# Redesigning a minibinder for acyl carrier protein

The target was acyl carrier protein from Magnetococcaceae.

Target sequence: MSATDAAFTAIRETLSEIIANRGETPPEITLETSVRETVVLDSFEWAEFAIAIELKLGADPFDRMRERNADIHRVADIVALFDPA

Starting binder: SLLRRYIRLAREALEDMPDLPEEFAAVLAEKLRELLRIEAAGGPPSKGEIDRFLQDIQDEARRFQEEFEAQ

Computed backbone of the complex, before any changes:
Amino acid sequence: MSATDAAFTAIRETLSEIIANRGETPPEITLETSVRETVVLDSFEWAEFAIAIELKLGADPFDRMRERNADIHRVADIVALFDPA
Amino acid sequence: SLLRRYIRLAREALEDMPDLPEEFAAVLAEKLRELLRIEAAGGPPSKGEIDRFLQDIQDEARRFQEEFEAQ
Repeated sequence: MSATDAAFTAIRETLSEIIANRGETPPEITLETSVRETVVLDSFEWAEFAIAIELKLGADPFDRMRERNADIHRVADIVALFDPA
Repeated sequence: SLLRRYIRLAREALEDMPDLPEEFAAVLAEKLRELLRIEAAGGPPSKGEIDRFLQDIQDEARRFQEEFEAQ
């Protein structure tokens, strides 16, 4: 499994778990899923997400966002933070 | 899990501040990691350590709200 596929899998599963913990049915999550309109997390949930992703992928997505000056709109943008190239 | 318990405590401590900006999430994550590191090193954090965590996140949240309102 490629690094990009592993990152997408970890991100999708983590978002789904956070949504499920609200008592909601997680939607289908794809690279095109909007994190500003479709899967909208509050600050507490983003913090939980960042910690979970660091445990799974070895890096804090907030650090990666700052390093790359990234603008996050879709799941693909989060996955790209872990792109080896 | 313990992370979800600490998140629940944080929500309760900040219930008067419902519209914190997404930039606060990075600060909250940092504080949560500090608390989890204490637990990993020596077991459950003391009441004093939890109270410090809650006070720290309240102070940071108020700082973000004051900066936002000043704009």

All structures and outcomes were computed rather than measured, with effects on binding estimated from models of the complex.

## Candidate 1

Changing the starting binder by E22R and A25S gave a large predicted loss. The new Arg22 lay near target Arg36, where like charges may have repelled. Also in helix 2, Ala25 had rested against target Ser43, Trp46 and Phe62. Serine hydrogen-bonded to the Ser43 backbone but lost Trp46, perhaps suiting this aromatic patch poorly.

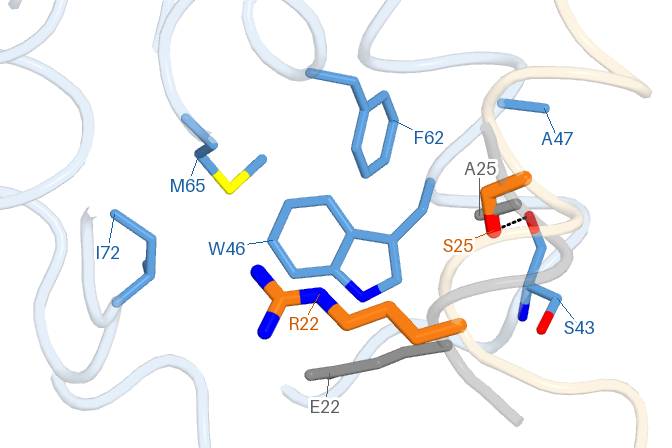
A25S and E22R with target Ser43, Trp46 and Phe62, showing old side chains in gray, new ones in orange and target residues in blue. Only one of the repeated predictions is pictured each time, with dashes for its possible hydrogen bonds; the description keeps to bonds found in a majority of the models.

## Candidate 2

L28I and L32Y, both in helix 2, brought a large predicted loss. Ile28 kept target Phe44 and Ala47 and added Ser43, while Tyr32 kept Ile51 and added Ala47. However, binder Leu3 lost target Glu48, and binder Ile7 lost Phe44, suggesting that the reshaped side chains displaced helix 1.

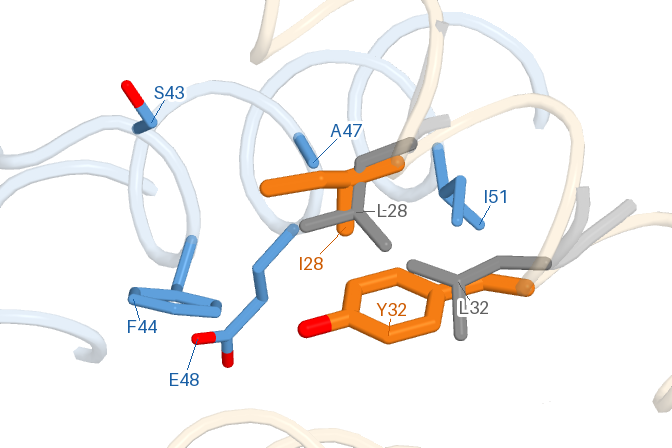
L28I and L32Y beside target Phe44, Ala47 and Ile51.

## Candidate 3

With P21T and A25Q, the predicted loss was large. In the binder's loop, Pro21 had made a backbone hydrogen bond to target Ser43, which threonine only grazed. Proline's rigidity may have held that bond in place. Gln25 kept alanine's contacts and formed its own hydrogen bond to Ser43, while binder Leu36 lost target Ile51.

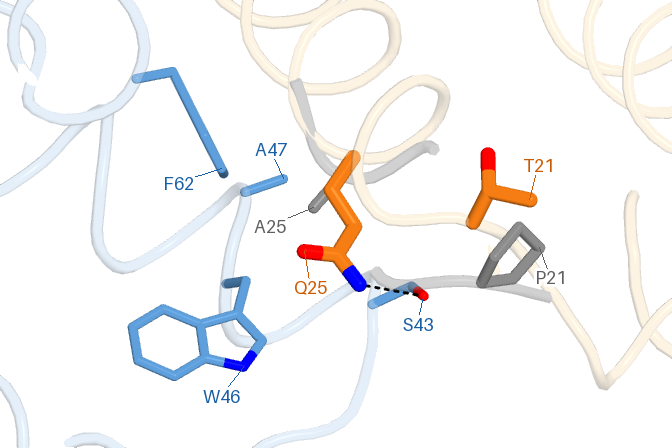
A25Q and P21T near target Ser43, Trp46 and Phe62.

## Candidate 4

L32I and R33I produced a predicted loss. Both helix 2 positions still touched target Ile51, but the salt bridges from Arg33 to target Glu54 and Asp60 disappeared. Leaving those acids without a positive partner was a likely cost.

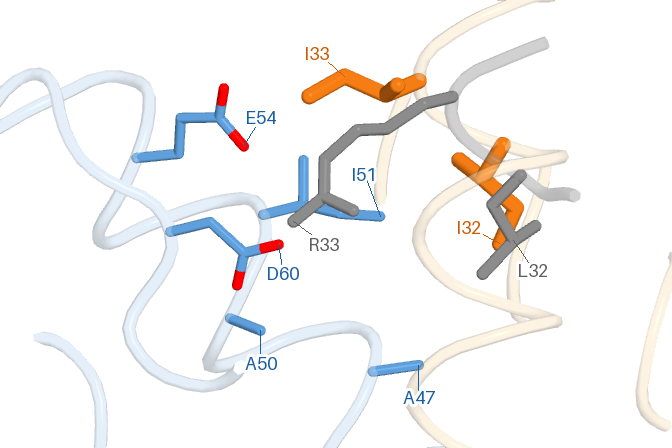
R33I and L32I facing target Ile51, Glu54 and Asp60.

## Candidate 5

I7V and A26I yielded a predicted gain, replacing the starting binder as the running best. In helix 1, the smaller Val7 retained target Phe44 and Glu48. In helix 2, Ile26 met target Phe62 as alanine had, but probably offered the ring more nonpolar surface. This pairing could not separate the two contributions.

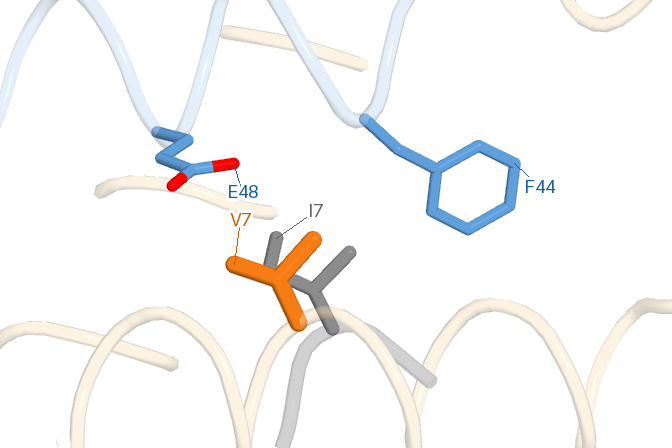
I7V beside target Phe44 and Glu48.

## Candidate 6

A large predicted loss followed F24Y and A25R. Early in helix 2, Phe24 had brushed target Ser43, and Ala25 had fitted against Ser43, Trp46 and Phe62. The variant could not be placed reliably, so its contacts were unknown. A long, charged arginine may have been hard to accommodate there.

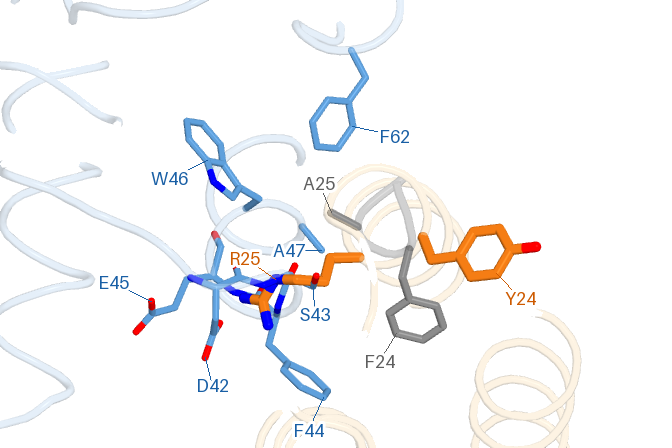
A25R and F24Y laid onto the earlier design's pose, with target Ser43, Trp46 and Phe62.

## Candidate 7

A10N and R11Y, in helix 1, led to a large predicted loss. Asn10 gave up alanine's contact with target Phe44, while Tyr11 kept Phe44 but lacked arginine's salt bridge to target Asp42. Binder Arg8 took over that bridge, yet binder Leu3 and Arg4 lost contacts, suggesting that the helix had shifted.

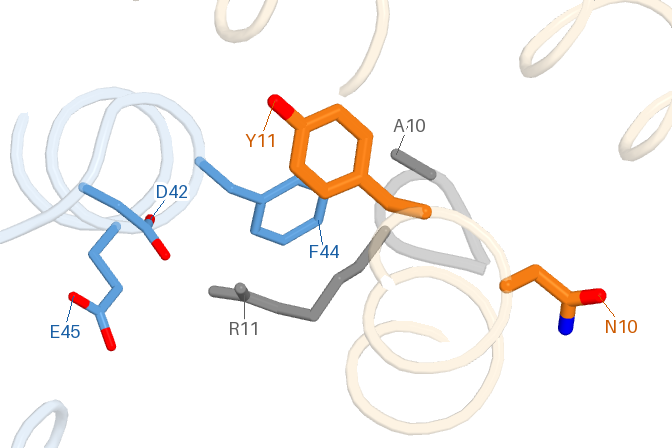
R11Y and A10N with target Asp42, Phe44 and Glu45.

## Candidate 8

The reversion I26A, paired with D59E, resulted in a predicted loss. Ala26 still touched target Phe62, but binder Ala29 no longer did. Position 59, in helix 3, had no stable target contact in either form, so the comparison pointed to isoleucine as the better fit at 26.

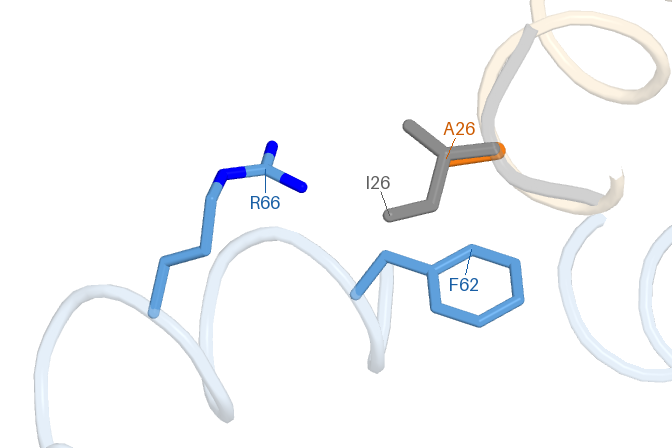
I26A near target Phe62 and Arg66.

## Candidate 9

For V7H and A29I, the outcome was a large predicted loss. Val7 had contacted target Phe44 and Glu48, and Ala29 had sat among target Ala47, Ile51 and Phe62. No dependable arrangement of the new complex emerged, leaving crowding by the larger side chains only a possible explanation.

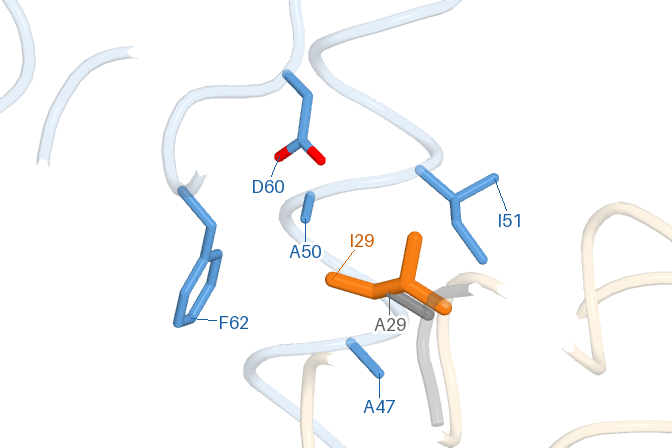
A29I among target Ala47, Ile51 and Phe62.

## Candidate 10

R4H and R33F together gave a large predicted loss. In helix 1, His4 retained target Asn21 and hydrogen-bonded to Glu48. Phe33 still touched target Glu54 but lost Ile51 and the salt bridges to Glu54 and Asp60. As in candidate 4, a nonpolar residue seemed a poor match for this acidic patch.

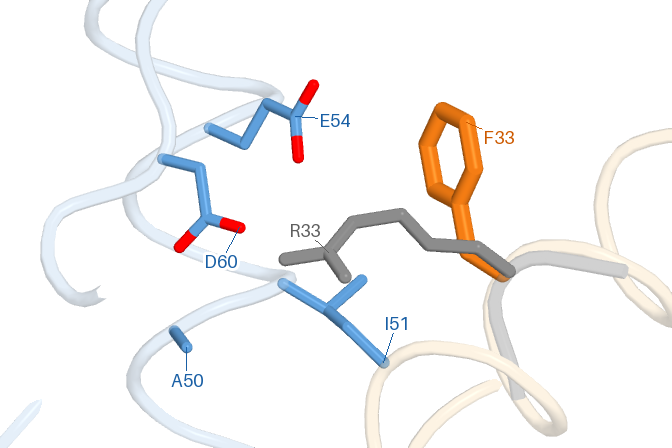
R33F facing target Ile51, Glu54 and Asp60.

## Candidate 11

Combining A10K with I26M brought a large predicted loss. Ala10 had lain against target Phe44, and Ile26 against target Phe62. The variant's placement was too uncertain to reveal new contacts. Together with candidate 7, it hinted that larger, polar residues fitted poorly at position 10.

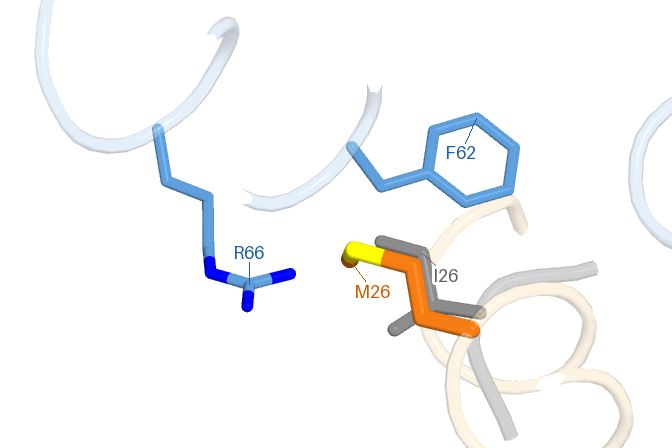
I26M beside target Phe62 and Arg66.

## Candidate 12

L3E and A29V registered a large predicted loss. Near the start of helix 1, Glu3 kept target Ile51 but lost Glu48, possibly through repulsion between the acids. Val29 retained alanine's partners, target Ala47, Ile51 and Phe62, so any cost of its bulk was not evident from the contacts.

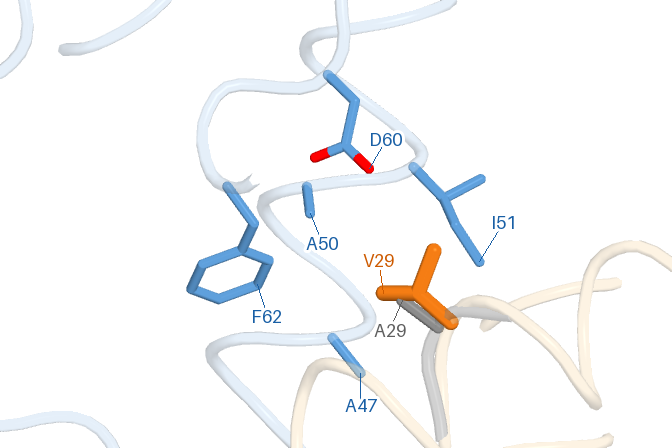
A29V with target Ala47, Ile51 and Phe62.

## Candidate 13

A predicted gain came with L14A and E22L, and both joined the running best. Whereas Glu22 had only skimmed target Ser43, Leu22 reached Trp46 and Phe62, plausibly covering their rings with nonpolar surface. In helix 1, Ala14 kept leucine's contact with target Phe44. Binder Phe24 now met that ring too, and binder Leu32 gained target Ala47. Either change could have contributed.

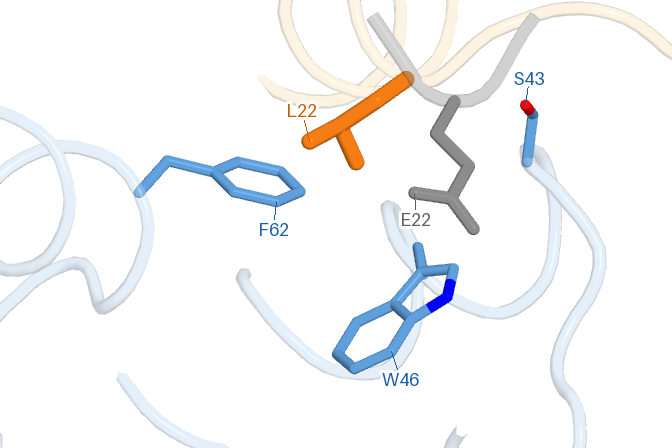
E22L near target Ser43, Trp46 and Phe62.

## Candidate 14

A25I and L36S produced a large predicted loss. Ala25 had by now contacted only target Ser43, and isoleucine added Trp46, Ala47 and Phe62. However, binder Pro21 lost its hydrogen bond to Ser43 and binder Ala29 lost Phe62, as though the bulk wedged the surfaces apart. Farther along helix 2, Ser36 lacked leucine's faint contact with target Ile51.

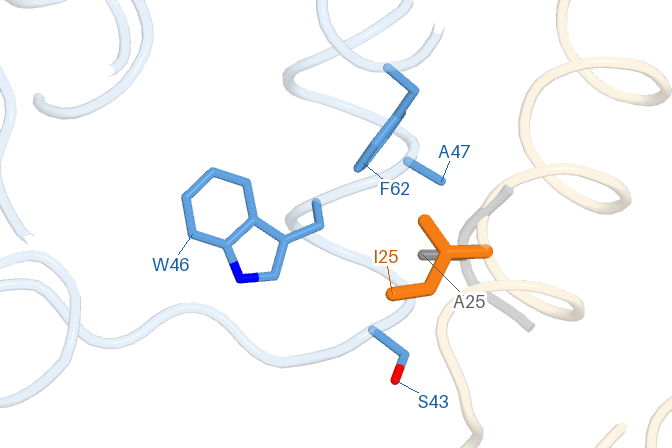
A25I among target Ser43, Trp46, Ala47 and Phe62.

## Candidate 15

K47E and Q55R left predicted binding essentially unchanged and were not kept. Neither helix 3 position engaged the target consistently before or after, which probably explained why the altered charges mattered little.

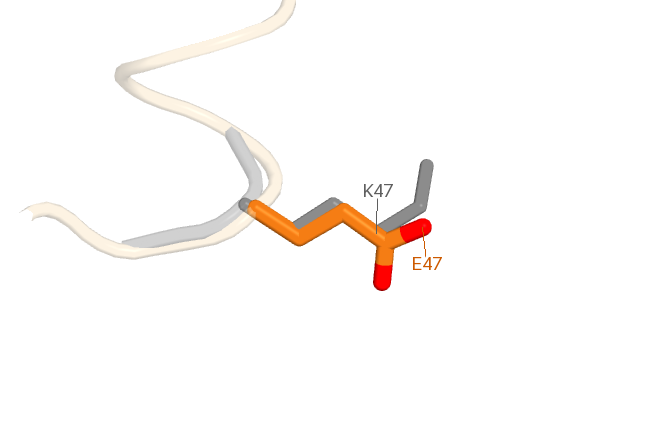
K47E, with no target residue close enough to draw.

## Candidate 16

S1N and F68Q made no clear predicted difference, so the running best stood. Neither the binder's first residue nor position 68 in helix 3 held a lasting target contact in either form. The salt bridge from binder Arg4 to target Glu48 disappeared without evident cost.

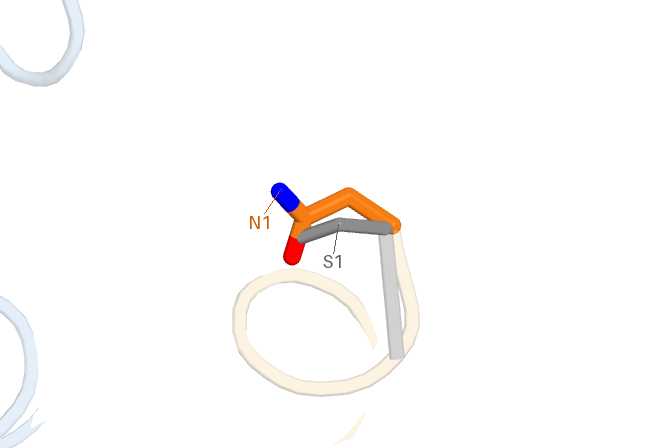
S1N, with no target residue near enough to show.

## The resulting design

Candidate 13 was best overall, a predicted gain over the start that carried I7V, L14A, E22L and A26I.

Final binder: SLLRRYVRLAREAAEDMPDLPLEFAIVLAEKLRELLRIEAAGGPPSKGEIDRFLQDIQDEARRFQEEFEAQ

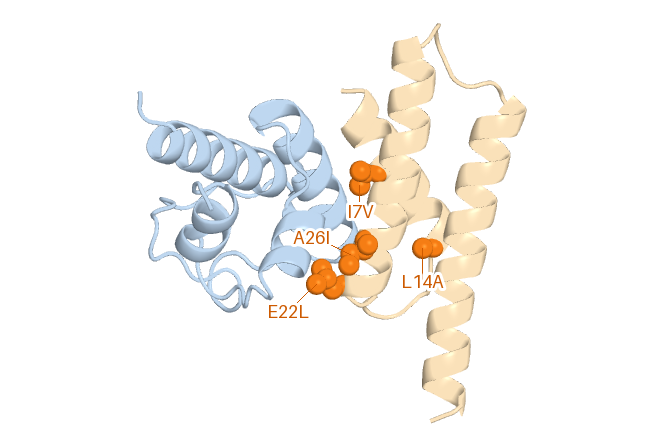
The final complex, with the target pale blue, the binder pale orange and side chains differing from the start as orange spheres.

## What the predictions favored

Because changes came in pairs, preferences at single positions remained inferences. The predictions favored a nonpolar center, with binder Val7, Ala10, Ala14, Leu20, Phe24 and Leu28 around target Phe44, and binder Leu3, Ala29 and Leu32 against target Ile51. Larger aliphatic residues suited the aromatic patch, where binder Leu22 met target Trp46 and Phe62, and binder Ile26 also met Phe62.

At the edges, the favored design paired binder Arg11 with target Asp42 and Glu45, and binder Arg33 with target Glu54 and Asp60. Its loop backbone at Leu20 and Pro21 hydrogen-bonded to target Ser43.

The predictions argued against removing those arginines or the loop proline, placing an acid at binder position 3, or enlarging the alanines at 10, 25 and 29, even where a bigger side chain made additional contacts.